Reshaping a nanobody against a Chloroflexota phage protein

Our target was a small phage protein from Chloroflexota. The site lay mostly on its helices, where a hydrophobic patch of valine, methionine and isoleucine ran up to an acidic edge. Every structure I describe was computed, and every gain, loss or tie in binding was an estimate rather than a measurement.

The target sequence: MSDQLDETLKEKYKDISFDRFVKQWQYDAVSSAGVVHSSITMLVNMIENEEDIDLEEIKTILEIALQSNENTIKKIRFAAKFIEDQTLAKDS

The starting nanobody: QVQLQESGGGLVQAGGSLRLSCAASGNILLFMPRGWYRQAPGKEREFVAGITVAGRADYADSVKGRFTISRDNAKNTVYLQMNSLKPEDTAVYYCAVSRRYRGRLSGSVDYWGQGTQVTVSS

I number residues sequentially along each chain, without an antibody scheme. In the binder's CDR1, Asn27 rested on target Gly34 and Val35, while Phe31 and Met32 lay on the hydrophobic patch. In CDR2, Thr52, Val53 and Ala54 hydrogen-bonded to target Glu57, and Arg56 paired with target Asp54. In CDR3, Tyr101 lay against target Met42, Met46 and Glu57, and Arg102 paired with target Asp52. Each new design was built on and compared with the best so far, which I call the working design.

With V53I in CDR2 and R99K in CDR3, the binder was predicted to hold the target more loosely. Its Val53 had sat against target Thr60 and Ile61, while its Arg99 had only grazed target Met42 and Asn45. The variant could not be placed reliably, so the contacts did not explain the cost of these conservative substitutions. The starting nanobody remained the working design.

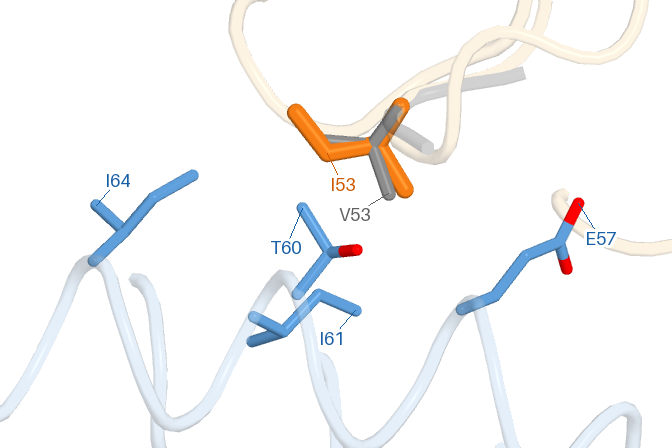
V53I near target Glu57, Thr60 and Ile61, with the old side chain gray, the new one orange and target residues blue. Dashes in these pictures mark polar contacts in a single prediction; only those that persist from model to model count as bonds in the text.

The variant with F31Y in CDR1 and R99P in CDR3 was modelled to bind worse, and was set aside. Binder Phe31 had nestled among target Val35, Ser38, Ser39, Met42, Ile61 and Ile64. No dependable pose emerged. Burying a tyrosine hydroxyl there may have been costly, or proline may have bent CDR3 unfavorably.

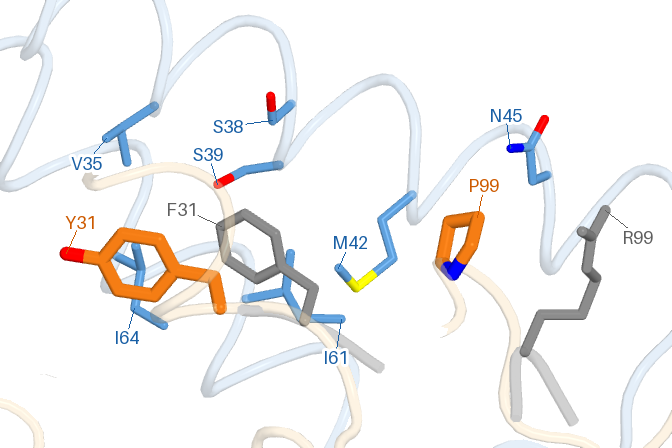
F31Y and R99P, with target Val35, Met42, Asn45 and Ile61.

V53L in CDR2 and Y101R in CDR3 made the nanobody a poorer predicted binder, and neither was kept. Its Leu53 still touched target Thr60 and Ile61 but lacked the backbone hydrogen bond to Glu57. Its Arg101 gave up target Met42 and formed salt bridges with Glu50 and Glu57, and binder Arg102 also paired with that Glu57. Meanwhile, binder Thr52 and Met32 lost their contacts. The new charge pairs apparently did not repay the lost packing and hydrogen bonds.

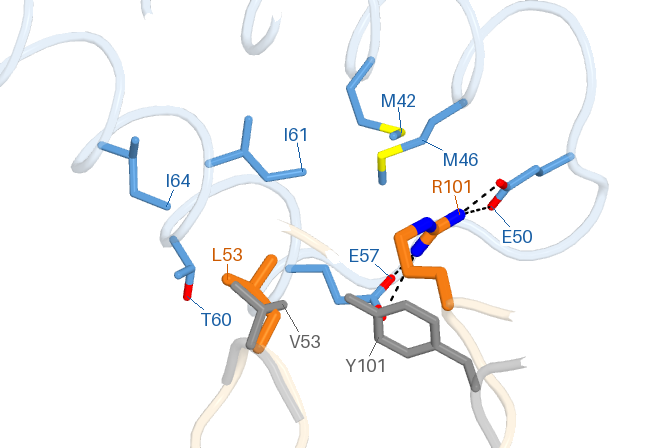
Y101R and V53L near target Glu50, Glu57 and Ile61, with the old binder laid onto the new pose.

T52V in CDR2 with R102F in CDR3 greatly weakened computed binding, and the pair was dropped. Valine lacks the hydroxyl that binder Thr52 could offer target Glu57, and phenylalanine cannot replace the salt bridge from binder Arg102 to target Asp52. Leaving the acidic edge short of polar partners was a plausible cause, though the variant's position was uncertain.

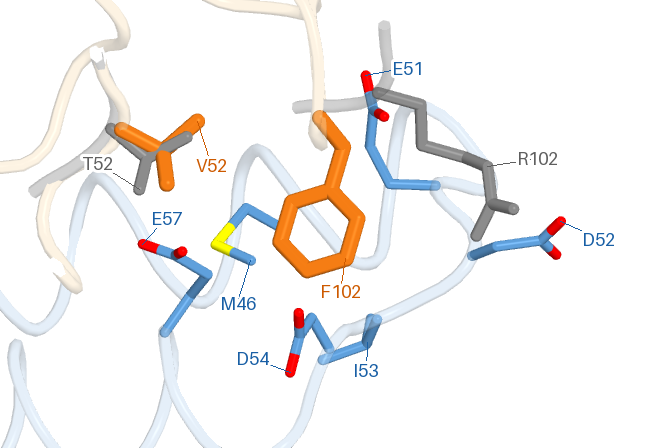
R102F and T52V near target Asp52 and Glu57, with the variant laid onto the earlier pose.

Predicted binding after R34K in CDR1 and S106G in CDR3 was on par with that of the working design, which stayed unchanged. Neither position touched the target consistently, before or after. Binder Phe31 and Met32 both lost contact with target Met42, at no evident cost.

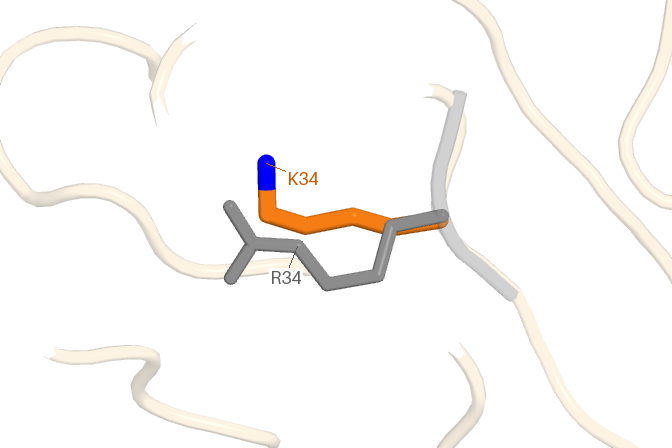
R34K, with no target residue close enough to be drawn.

Once N27R and I28Q were introduced into CDR1, the binder was expected to grip less tightly. Its Asn27 had rested on target Gly34 and Val35, and its Ile28 had brushed target Ser38 and Met42. Long polar side chains may have suited this uncharged stretch poorly, but there was no trustworthy pose to check. Neither substitution went forward.

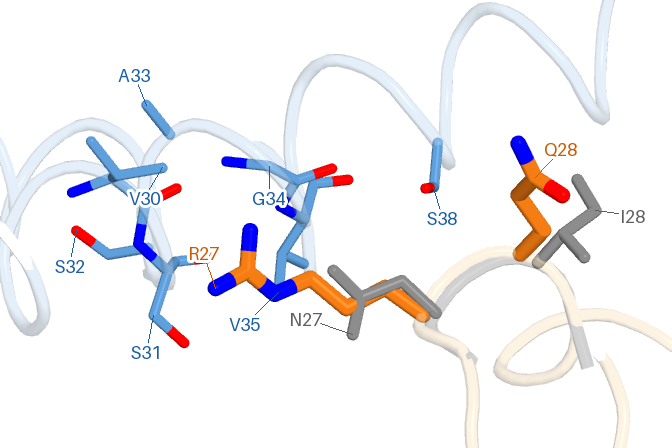
N27R and I28Q near target Gly34, Val35 and Ser38, with the variant laid onto the earlier pose.

The design carrying M32L in CDR1 and V53L in CDR2 bound worse in the prediction and was discarded. Binder Met32 had leaned on target Met42, and binder Val53 on target Thr60 and Ile61. The new contacts could not be resolved. Both positions stayed hydrophobic, so shape may have mattered. V53L had now appeared in two weaker designs, though never alone.

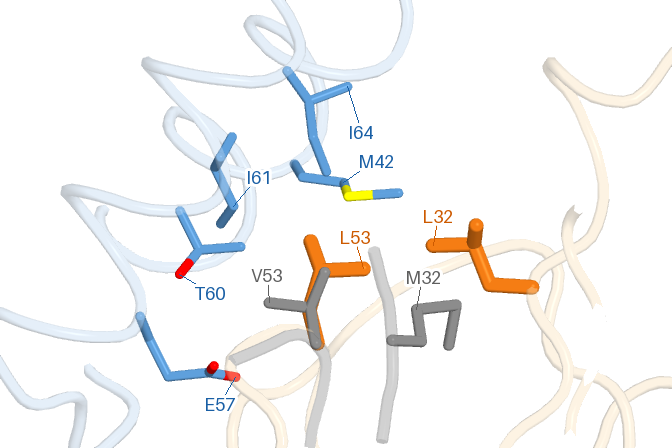
V53L and M32L, with target Met42, Thr60 and Ile61.

N27H and L29S, both in CDR1, made the nanobody a better predicted binder. Its His27 kept the contacts with target Gly34 and Val35 and also reached Ser31, perhaps because the flat ring covered more of the helix. Binder position 29 made no lasting contact as either leucine or serine, and binder Met32 eased away from target Met42. Histidine offered the more visible explanation, but the credit belonged to the pair. This became the working design.

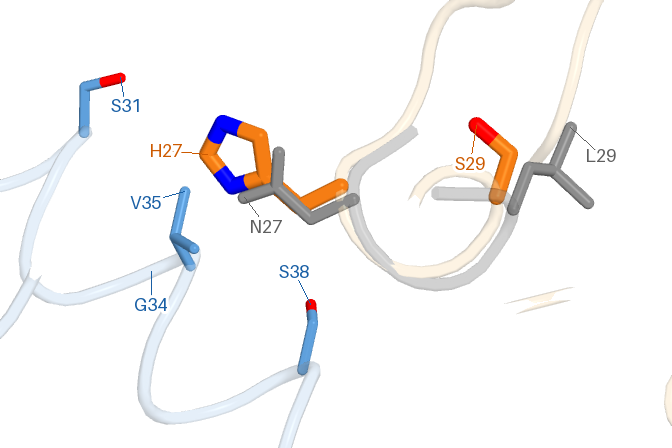
N27H and L29S, with target Ser31, Gly34 and Val35.

H27N in CDR1 with T52S in CDR2 sharply weakened modelled binding, so neither was retained. Binder Asn27 hydrogen-bonded to the backbone of target Gly34 but no longer reached Ser31. Binder Ser52 kept the hydrogen bond to target Glu57 but, lacking threonine's methyl group, lost the packing against it. I read this as a hint that hydrogen bonds alone could not replace a close fit.

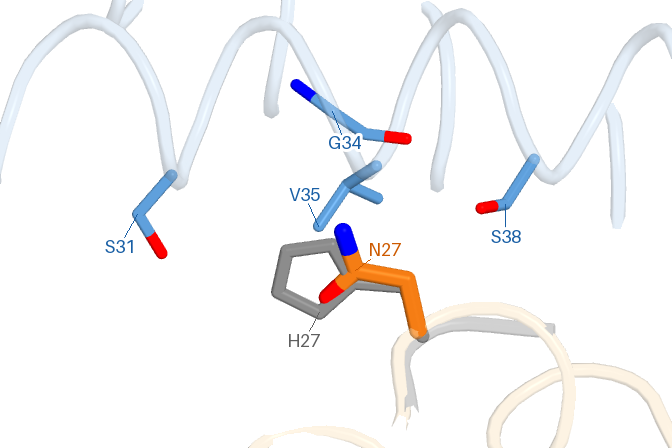
H27N beside target Ser31, Gly34 and Val35.

Computed binding after L30A and F31L in CDR1 was far worse than that of the working design, and both were rejected. Binder Leu30 had only skimmed target Val35 and Ile64, whereas binder Phe31 had spanned the hydrophobic patch. The variant found no convincing placement. Two smaller side chains probably left that surface poorly covered.

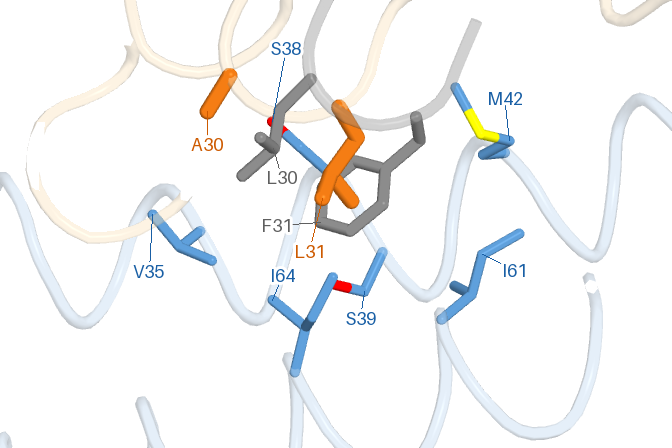
F31L and L30A, with target Val35, Met42, Ile61 and Ile64.

With H27N in CDR1 and R99L in CDR3, the binder was predicted to attach much more loosely. Its His27 had reached target Ser31, and its Arg99 had lightly touched target Met42, Asn45 and Glu50. Undoing the histidine again accompanied a large loss, but no reliable structure emerged, and leucine may have contributed. The working design stood.

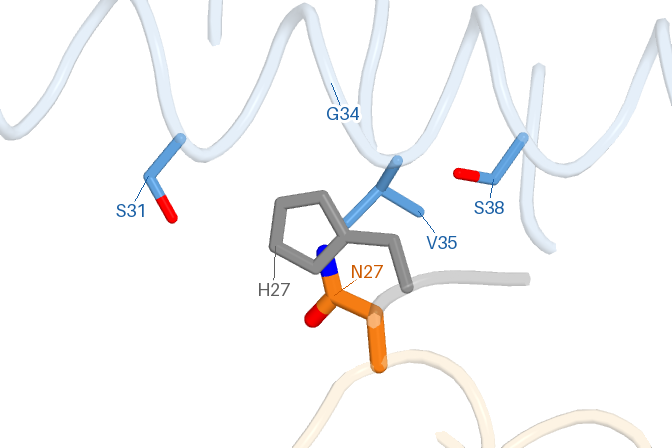
H27N, with target Ser31, Gly34, Val35 and Ser38.

The variant with M32S in CDR1 and Y101P in CDR3 was modelled to bind far worse and went no further. Binder Met32 had been marginal, but binder Tyr101 had covered target Met42, Met46 and Glu57, with a backbone hydrogen bond to Glu50. Proline removes both the aromatic ring and the backbone NH, which could explain the loss, although the new contacts were unknown.

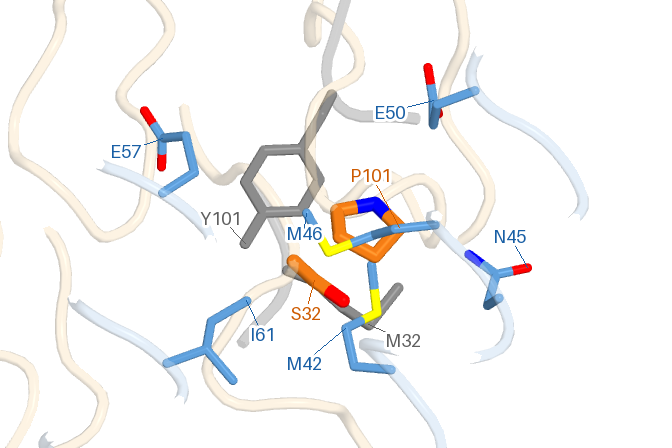
Y101P and M32S near target Met42, Met46 and Glu50, with the variant laid onto the earlier pose.

M32F in CDR1 and R102H in CDR3 made predicted binding much poorer, and were left behind. Binder Met32 had scarcely met target Met42, and binder Arg102 by now only brushed target Glu50. Such faint contacts did not explain so large a loss, and the variant had no clear pose.

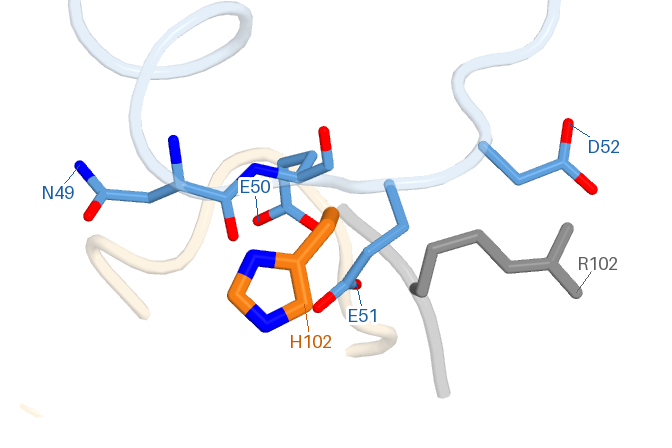
R102H near target Glu50 and Asp52, with the variant laid onto the earlier pose.

T52F in CDR2 with Y101R in CDR3 severely weakened computed binding, and neither was adopted. Binder Phe52 touched target Glu57 without threonine's hydrogen bond. Binder Arg101 held none of the tyrosine's contacts and, this time, formed no steady salt bridge. Binder Ile28 also lost its packing on target Ser38 and Thr41, suggesting that the disturbance spread to CDR1.

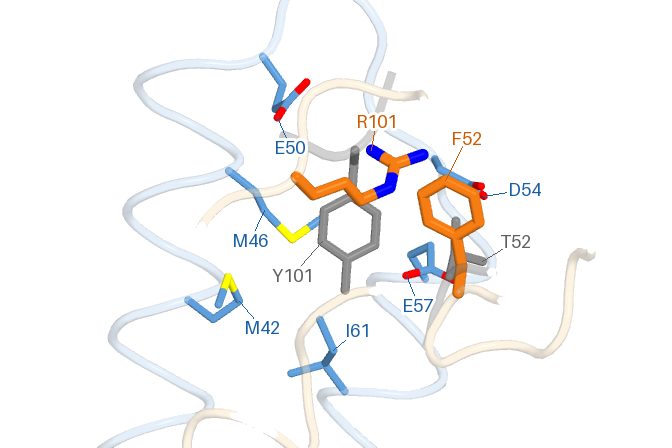
Y101R and T52F, with target Met42, Met46, Glu50 and Glu57.

Predicted binding after L30I in CDR1 and R99W in CDR3 was better than that of the working design. Both positions had made only glancing contact. Now binder Ile30 settled against target Val35, and binder Trp99 lay on target Met42 and Asn45, with a backbone hydrogen bond to the latter. The backbone of binder Ile28 also gained a hydrogen bond to target Ser38. Together the substitutions seemed to fill loosely occupied space, and both joined the working design.

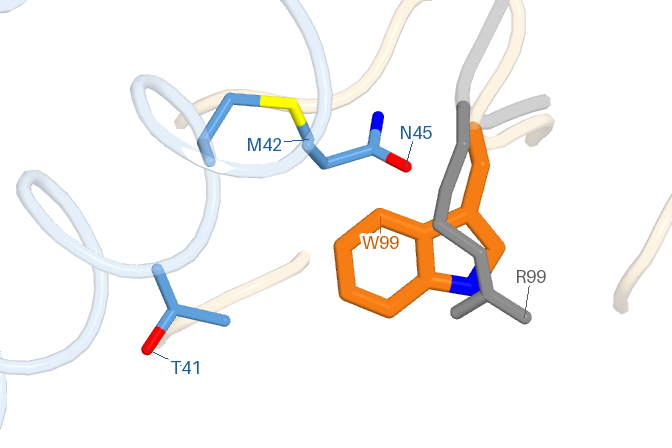
R99W beside target Thr41, Met42 and Asn45.

Once V53T in CDR2 and Y101V in CDR3 were in place, the binder was expected to hold on far more weakly. Its Val53 had rested on target Thr60 and Ile61, and its Tyr101 had stretched across target Met42, Met46, Glu50, Ile53 and Glu57. Without a dependable pose, I could only infer that valine was too short to replace the ring, or threonine too polar for its spot. Both were dropped.

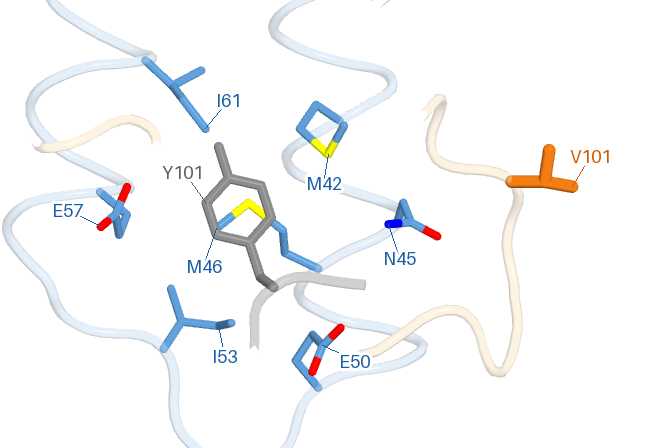
Y101V near target Met42, Met46 and Ile53, with the variant laid onto the earlier pose.

The CDR1 variant with I28F and F31W was computed to bind far worse and was not kept. Binder Ile28 had fitted against target Ser38, Thr41 and Met42, next to the patch covered by binder Phe31. The larger side chains may have overcrowded this region, though their placement remained unresolved.

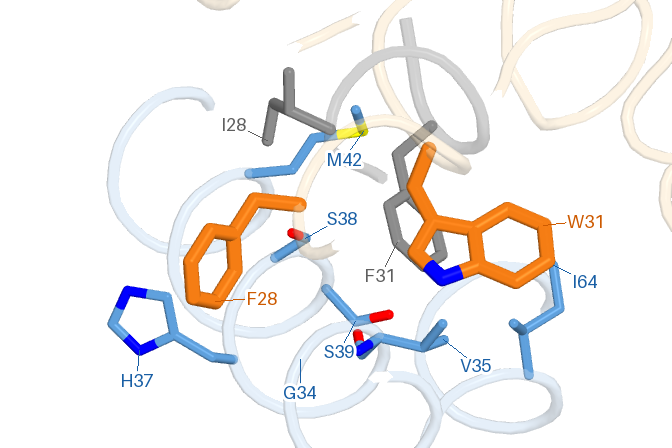
F31W and I28F, with target Val35, Ser38, Met42 and Ile64.

H27S in CDR1 and A54V in CDR2 made the nanobody a much weaker predicted binder, and both were discarded. Its His27 had by now added a hydrogen bond to target Ser31, and its Ala54 had sat against target Glu56 and Glu57, with a backbone hydrogen bond to the latter. No credible complex emerged. Serine may have fallen short of the helix, or valine may have pushed CDR2 away.

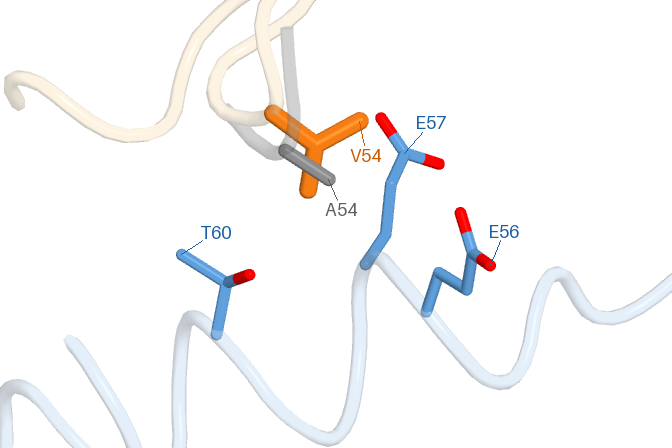
A54V beside target Glu56, Glu57 and Thr60.

The best design overall therefore carried N27H, L29S, L30I and R99W. It was predicted to bind far better than the starting nanobody, with moderate confidence in the modelled interface.

Its sequence: QVQLQESGGGLVQAGGSLRLSCAASGHISIFMPRGWYRQAPGKEREFVAGITVAGRADYADSVKGRFTISRDNAKNTVYLQMNSLKPEDTAVYYCAVSWRYRGRLSGSVDYWGQGTQVTVSS

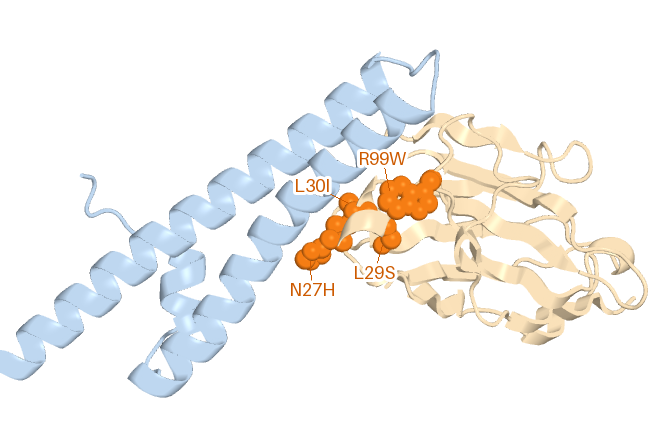
The final complex, with the target pale blue, the binder pale orange and the side chains that differ from the start as orange spheres.

So what did this target want from a binder? Substitutions always came in pairs, so each preference was an inference. Over the hydrophobic patch, the predictions favored closely fitted aromatic rings: binder Phe31 among target Val35, Met42, Ile61 and Ile64, binder Trp99 on target Met42 and Asn45, and binder Tyr101 running from the methionines to the acidic edge. Alongside them, they favored the binder's His27, a polar ring reaching target Ser31, and its branched, hydrophobic Ile28 and Ile30.

Around target Glu57, they favored a compact CDR2, with the binder's Thr52 supplying a hydroxyl and packing, Val53 a small hydrophobic surface, and Ala54 a backbone hydrogen bond. At the margins of the final model, binder Arg100 paired with target Glu50, and framework Asn73 touched target Ile64.

The predictions went against designs that resized the binder's Phe31 or added a hydroxyl to it, replaced its Tyr101 or Thr52, enlarged its Val53 or Ala54, shortened its His27, or changed even its lightly engaged Met32. Trading packing for salt bridges did not pay either. What they favored was keeping the central contacts intact and adding fitted surface where the binder had only brushed the target.